# Side-chain swaps in a nanobody against phosphopantetheine adenylyltransferase

The target is phosphopantetheine adenylyltransferase from Chloroflexus aurantiacus.

Target sequence: MRIAIYPGSFDPVTYAHLDIARRATRIFDRVIMAVFDRPQKRLLFSTAERLQLLQAVTADLVNVEATSYEMLTVEFARQVGACAIVRGLRAGSDFEAEFQMAQVNQTIDPNIEVVVLMAGRQFAHISSTAVREMASLGRDPVEFTPPVVVAALREKFAQRG

Starting nanobody, numbered sequentially along the chain: EVQLVESGGGLVQAGGFLRLSCELRGSTDFSGKYAWFRQAPGKEREFVAGMNFGTGYNEFVKGRFTISRDNAKSTVYLQMSSLKPEDTAIYFCARLGPIRRASGGPFNDYWGRGTQVTVSS

Folding the sequences together gives this model.
Amino acid sequence: MRIAIYPGSFDPVTYAHLDIARRATRIFDRVIMAVFDRPQKRLLFSTAERLQLLQAVTADLVNVEATSYEMLTVEFARQVGACAIVRGLRAGSDFEAEFQMAQVNQTIDPNIEVVVLMAGRQFAHISSTAVREMASLGRDPVEFTPPVVVAALREKFAQRG
Amino acid sequence: EVQLVESGGGLVQAGGFLRLSCELRGSTDFSGKYAWFRQAPGKEREFVAGMNFGTGYNEFVKGRFTISRDNAKSTVYLQMSSLKPEDTAIYFCARLGPIRRASGGPFNDYWGRGTQVTVSS
């Protein structure tokens, strides 16, 4: 069974993330979307909230599971028996950072491949940062993320008022 | 104890049809994610089809196989059509569970024993 992890902050999850996860299921039998659990205050949603949203938006993707982790990504991959780490790249994204992290991961465990999927053209403008910015300015990001996430963003920013 | 019982396998000629059944026994809760996997000789077990609120199919079987469920019978079906010799495998039914939290181990799935499907040319 070929298992891949797709790690990220997912703050929040977007249609671009879901596109990558869905395309990864064409290569792997099971895909784990893995929320990195960090004690950082600059994230909009807690780890539990990010995981809950991931679970909600992937419910119809039968071979996609969501979880959280708080160790090195390659160690988590080894722990769950994954053969690969999946990452997405957007146009104008952090290629250099992804390349360096892939080299670090290969140093730690050369048996875990890093697989990079380029964002689809229709999703190239979608980012969690754009989603958070739109919501903070009172614009529901309905084109960028599923309705359950839009509702969560609405509630998050209403609590600030 | 939750048990999954597959049936409906057998020998069929290329181009033929089969319907596999997977009955849940030992539980009244038929909710959750159900899937078919297959394992050919010398190959790793691979995902074929699954369902929960939606359905998903491996690209190799898209358009030829259909997964469905009958809640009254607590049974999941795999309708197989246009069968090819490369579809020859043991087919396993599974109830897909969450990833295990303790030690970060593998998935907490329930598996049937499998049913043999053999497609002759």

Every statement about binding here rests on predicted structures, so both contacts and outcomes are computed rather than measured.

## G54R and G56V

We begin with two swaps in the binder's CDR2, G54R and G56V, and the mutant is predicted to bind better. The original glycines only graze the target around D60 and V62. Now R54 lies against target D60 and forms a salt bridge with it, while V56 rests on target L61 and V62. A positive charge meets an acid and a nonpolar side chain meets a nonpolar patch, so either could explain the gain. Both go into our working design.

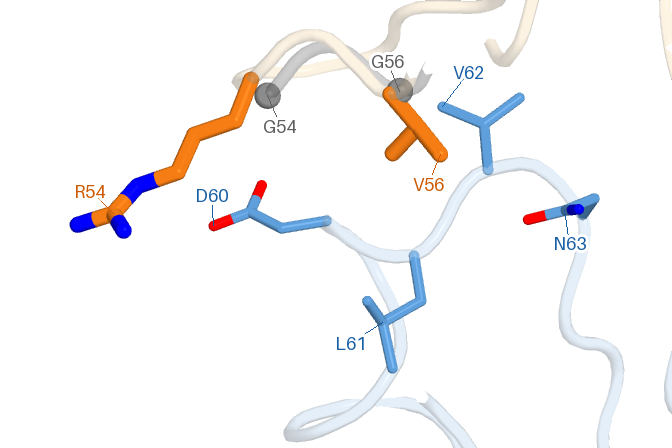
G54R and G56V beside target D60, L61, V62 and N63, with old side chains in gray, new ones in orange and target residues in blue. The close-ups each come from a single predicted structure, whose polar contacts are dashed; only those that persist from model to model count as bonds in the text.

## Y34R and N52D

With Y34R in CDR1 and N52D in CDR2, predicted affinity is far lower. In the working design, Y34 brushes target V62, and N52 hydrogen-bonds to the backbone of target A59. The mutant has no reliable placement on the target, so we cannot follow the new side chains or divide the blame. We keep neither swap.

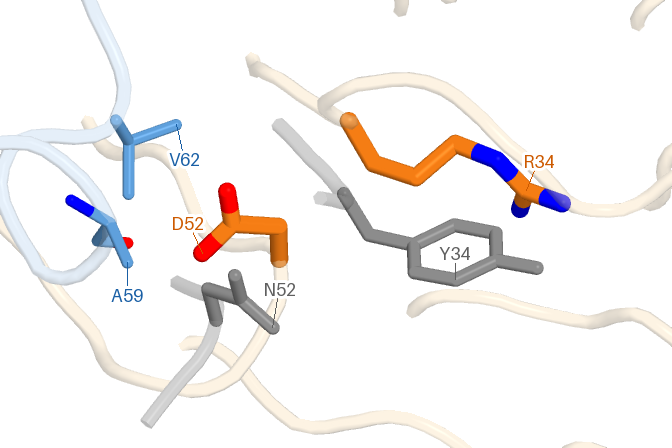
N52D and Y34R, shown with target A59 and V62.

## G97Q

The CDR3 swap G97Q is computed to be strongly unfavorable. Glutamine, like the glycine before it, hardly reaches target R30 and E65. The changes come nearby: target E65 loses its salt bridge with binder K33 and its contact with binder F107, while gaining a hydrogen bond from the backbone of binder I99. That may be a poor trade, and we leave the working design as it is.

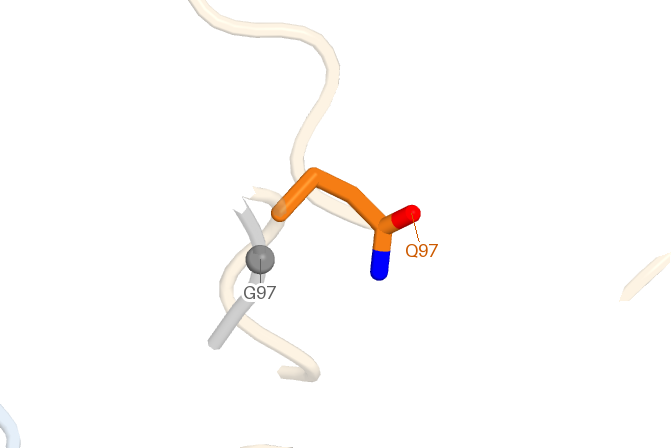
G97Q, with no target residue near enough to draw.

## Y34R and G50S

Pairing Y34R with G50S in CDR2 gives what is expected to be a much weaker binder. Both original residues sit at the fringe of target V62, and the mutant finds no convincing pose. Y34R is shared with an earlier large loss, which raises the suspicion that arginine fits badly here, but its effect is not isolated. We set this pair aside.

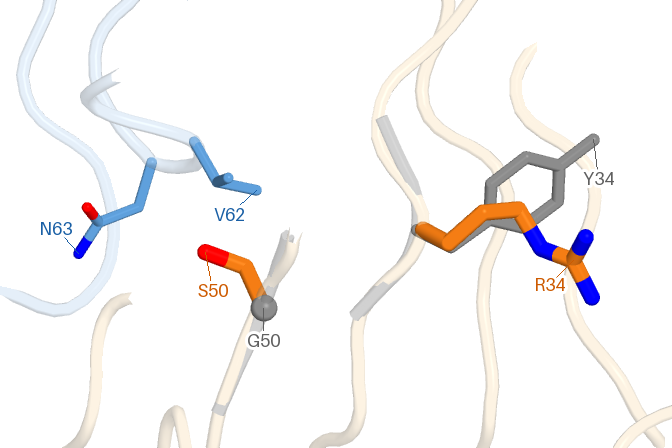
Y34R and G50S laid onto the earlier design's pose, near target V62 and N63.

## F53T

Next comes F53T in CDR2, and predicted affinity is about the same. The phenylalanine lies against target A59 and D60, whereas the smaller threonine only skims D60. Since losing that contact costs so little, the aromatic ring appears dispensable. With no clear gain, the working design is unchanged.

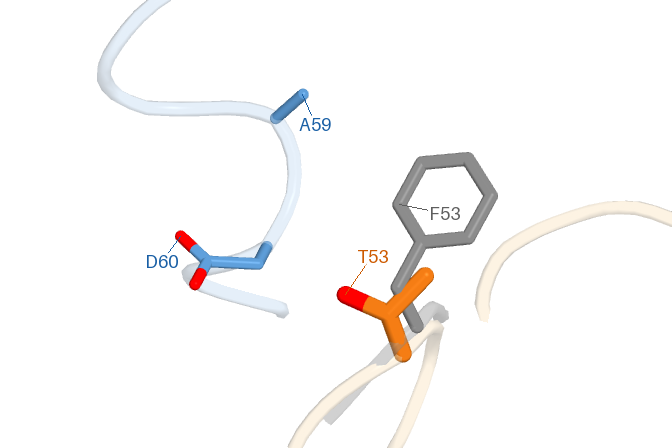
F53T next to target A59 and D60.

## K33E

K33E reverses a charge in CDR1, and the mutant is predicted to bind far worse. Consider what the lysine does: it lies along target V62, hydrogen-bonds to the backbone of target V64 and forms a salt bridge with target E65. A glutamate side chain cannot donate that hydrogen bond and would bring negative charge toward E65. This plausibly explains why no dependable complex emerges. K33 stays.

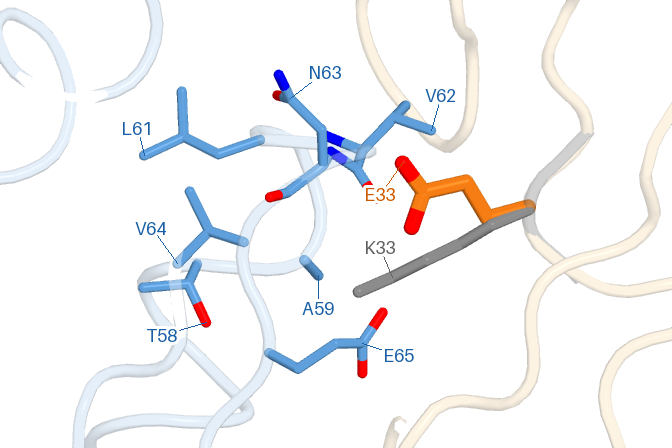
K33E laid onto the earlier design's pose, among target residues including V62, V64 and E65.

## Y34D and F107M

The combination of Y34D in CDR1 and F107M in CDR3 is computed to be highly unfavorable. Binder Y34 has only a glancing contact with target V62, but binder F107 nestles among target I3, R30, I32 and E65. The mutant's position on the target is uncertain. Flexible methionine may cover that surface less well than a flat ring, or aspartate may unsettle the nanobody itself. Neither swap is kept.

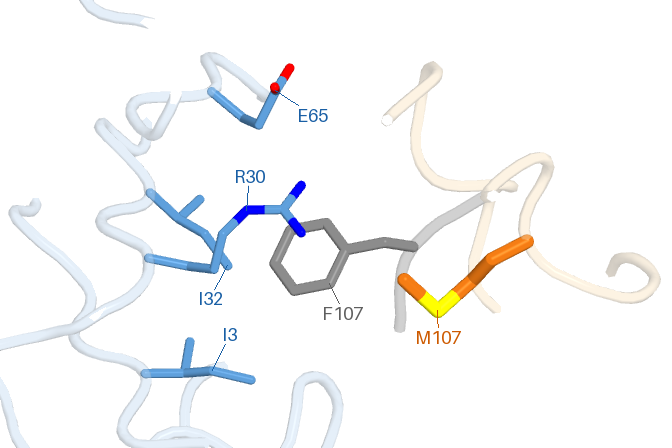
F107M laid onto the earlier design's pose, with target I3, R30, I32 and E65.

## F53T and A102G

Now F53T returns alongside A102G in CDR3, and predicted affinity is higher. This time the threonine hydrogen-bonds to target D60, replacing the ring's contacts with target A59 and D60. Binder position 102 has no lasting contact as either alanine or glycine. Because F53T alone makes little difference, A102G seems to matter, perhaps by freeing the loop to adjust, though we cannot say whether it would help alone. Both swaps join the working design.

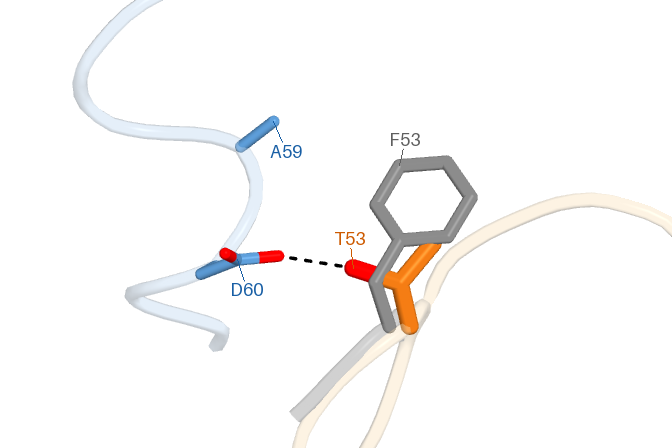
F53T in the double mutant, beside target A59 and D60.

## N52D

On its own, N52D is expected to make a far weaker binder. The asparagine's hydrogen bond to the backbone of target A59 disappears, and aspartate merely grazes target V62. The two side chains are nearly the same shape, but aspartate lacks the amide donor and brings a negative charge near target D60, which is a likely cause.

The damage also spreads. Binder K33 loses its salt bridge to target E65, binder T53 its hydrogen bond to target D60, and binder L96 its contact with target V62. New contacts from binder I99 to target E65 and V80 do not compensate, so we keep N52.

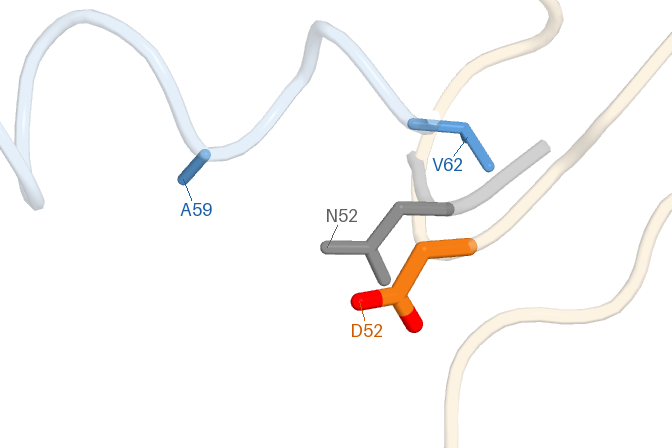
N52D with target A59 and V62.

## P106K

The mutant carrying P106K in CDR3 is predicted to bind better. Neither proline nor lysine holds a steady contact with the target. Elsewhere, though, binder K33 gains a hydrogen bond to the backbone of target T58, and the backbone of binder T53 gains one to target D60. Removing a rigid proline may let the nanobody settle differently, although the contacts do not reveal how. We carry K106 forward.

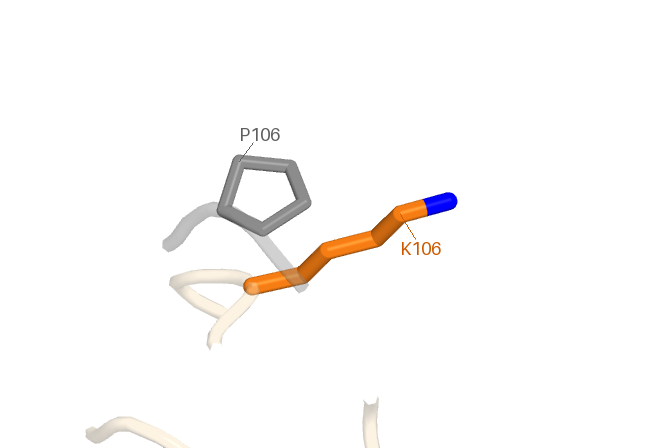
P106K, with no target residue within drawing range.

## V56M and G105Y

V56M in CDR2 and G105Y in CDR3 together leave predicted affinity essentially unchanged. Binder V56 by now touches the target only lightly, and methionine reaches onto target T25, L61 and V62. Where binder G105 skims target Q79 and V80, tyrosine lies against both, extends to target M71 and F76, and hydrogen-bonds to the backbone of target S68.

However, the hydrogen bonds just gained by binder K33 and T53 are lost, which may cancel the benefit. A larger interface need not mean higher predicted affinity. We take neither swap.

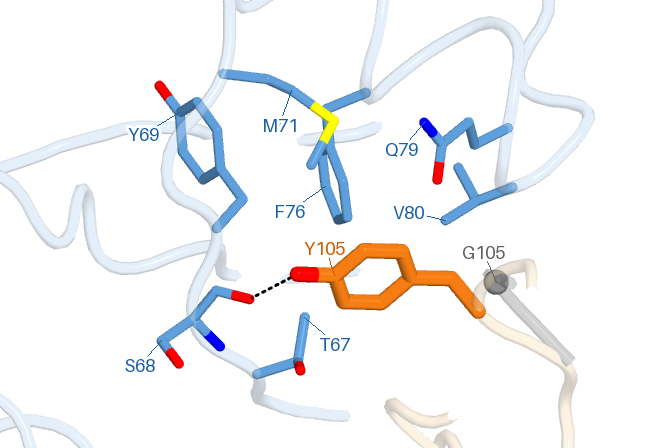
G105Y among target residues including S68, M71, F76, Q79 and V80.

## R54N and D109T

Predicted affinity is much lower with R54N in CDR2 and D109T in CDR3. In the working design, R54 leans on target D60, and D109 forms a salt bridge with target R30. Each swap removes a charge that complements its neighbor on the target, and the mutant cannot be placed with confidence. Either loss could be responsible, and the working design stands.

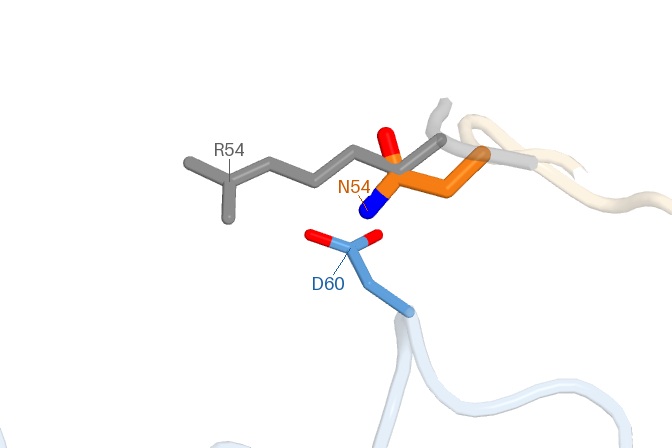
R54N beside target D60.

## R54V and F107Y

The mutant with R54V and F107Y is predicted to bind much worse. Valine still contacts target D60, as arginine does. Tyrosine keeps the ring's contacts with target I3, R30 and I32, but exchanges target E65 for V80, hydrogen-bonding to that residue's backbone.

Binder G97 and I99 gain backbone hydrogen bonds to target R30 and E65, respectively. Meanwhile, the bonds from binder K33 to target T58 and from the binder's T53 backbone to target D60 vanish. Perhaps the nanobody shifts toward its CDR3 side at the other loops' expense, but the contacts do not readily explain so large a drop. We discard both swaps.

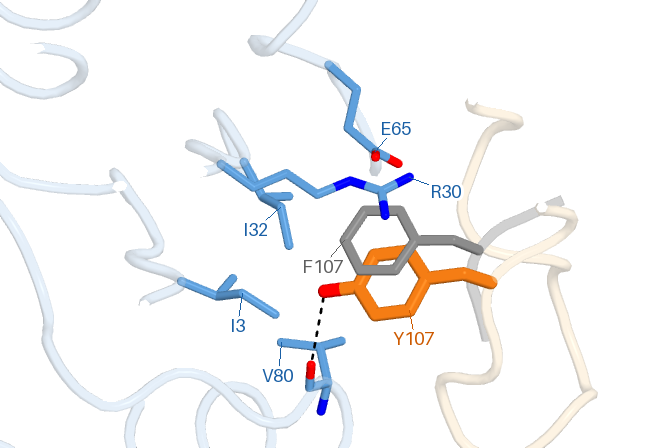
F107Y with target I3, R30, I32, E65 and V80.

## G97R

Back in CDR3, G97R is computed to be favorable. Glycine brushes target R30 and E65, and arginine only brushes E65, without a salt bridge. The gains lie elsewhere: binder F37 settles against target R30, binder V56 against target V62, and binder I99 against target E65. Glutamine here is strongly unfavorable in an earlier working design, so bulk alone is an unlikely explanation. Positive charge near E65 may be what helps. R97 enters the working design.

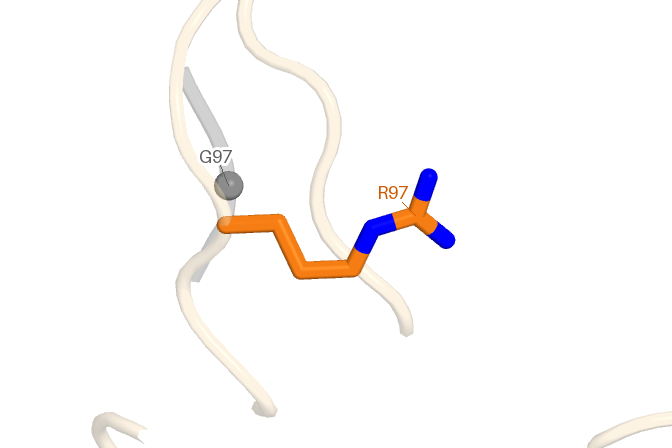
G97R, with no target residue close enough to show.

## R101M and D109E

With R101M and D109E, both in CDR3, we have what is expected to be a much weaker binder. Binder R101 only just reaches target A48, while binder D109 is paired with target R30. The mutant yields no trustworthy pose. Glutamate preserves the charge, so its extra length may spoil the salt bridge, or R101 may matter more than its light contact suggests. We keep the original residues.

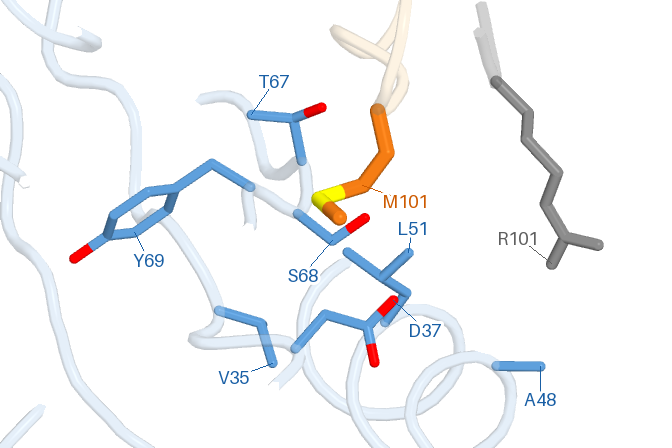
R101M laid onto the earlier design's pose, near target residues including D37, A48, L51 and Y69.

## T53S

Trimming a methyl group with T53S is computed to be roughly neutral. Serine retains the backbone hydrogen bond to target D60 but loses the side-chain one, and binder V56 slips away from target V62. Those contacts therefore seem to contribute little in this setting. T53 remains in the working design.

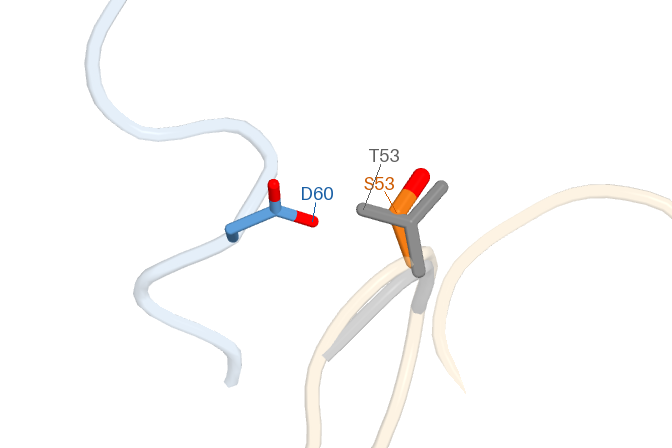
T53S next to target D60.

## L96I and D109N

The CDR3 pair L96I and D109N is predicted to bind far worse. Binder L96 spans target R30 and V62, and binder D109 supplies the countercharge to R30. Isoleucine branches closer to the backbone and asparagine is uncharged, so either could disturb this spot, but the modelled complex is too uncertain to tell. Every mutant that alters D109 fares badly, though always with a second swap present. Neither change is adopted.

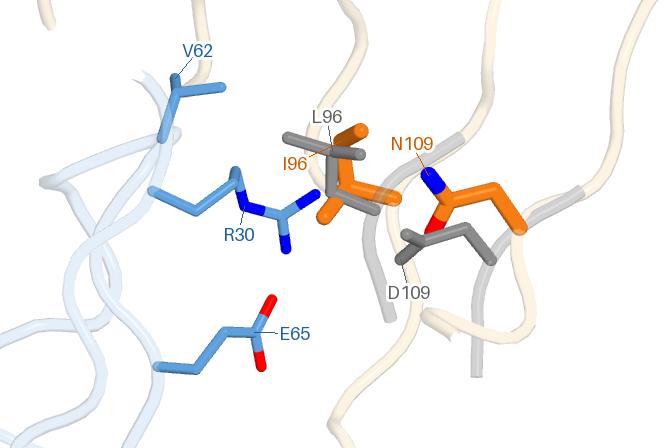
L96I and D109N with target R30, V62 and E65.

## T53S and R54L

With T53S and R54L in CDR2, predicted affinity holds about level. Serine again keeps only the backbone hydrogen bond to target D60, and binder V56 again loses target V62. Leucine reproduces the arginine's backbone hydrogen bond and close contact with D60. A positive charge at binder position 54 thus appears unnecessary at this stage. The working design does not change.

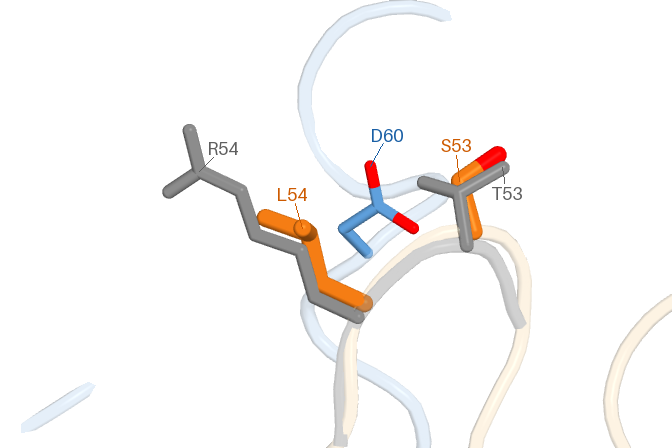
R54L and T53S beside target D60.

## The design with F53T, G54R, G56V, G97R, A102G and P106K

The best design overall is the working design reached with G97R. It carries these six swaps, has a confidently modelled interface and is predicted to bind far better than the starting nanobody.

Final sequence: EVQLVESGGGLVQAGGFLRLSCELRGSTDFSGKYAWFRQAPGKEREFVAGMNTRTVYNEFVKGRFTISRDNAKSTVYLQMSSLKPEDTAIYFCARLRPIRRGSGGKFNDYWGRGTQVTVSS

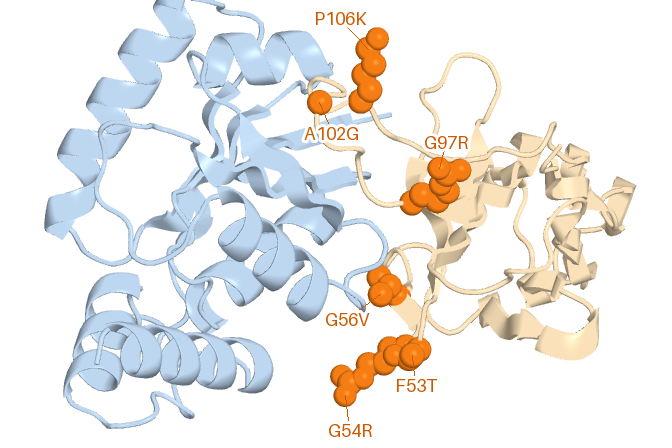
The whole final complex, with the target in pale blue, the binder in pale orange and side chains that differ from the start as orange spheres.

So what does this target want? Along the target stretch from T58 to V64, the predictions favor hydrogen-bond donors. Binder K33 ends up bonded to the backbone of target T58, L61 and V64, and binder N52 to that of target A59. Binder positions 53 and 54 hold target D60 through their backbones and are more forgiving: threonine or serine serves at 53, and arginine or leucine at 54. A nonpolar side chain at binder position 56 covers target V62.

Around target I3, R30 and I32, the favored designs keep the nonpolar binder residues L96, I99 and F107, with the short acid D109 facing R30, although none of these is tested alone. The binder's framework completes the surface, with F37, E44, R45 and W111 at target M1, and F47 at target D29 and N63. In CDR3, the predictions also favor R97, K106 and, together with T53, G102, all apparently acting indirectly.

The clearest things to avoid, by these predictions, are acids at binder positions 33 and 52 and glutamine at 97. Charged replacements for binder Y34 and changes to binder F107 or D109 also look risky, on the weaker evidence of paired swaps. Extra contacts at the edge bring no predicted gain in the mutants that also give up hydrogen bonds to target T58 and D60.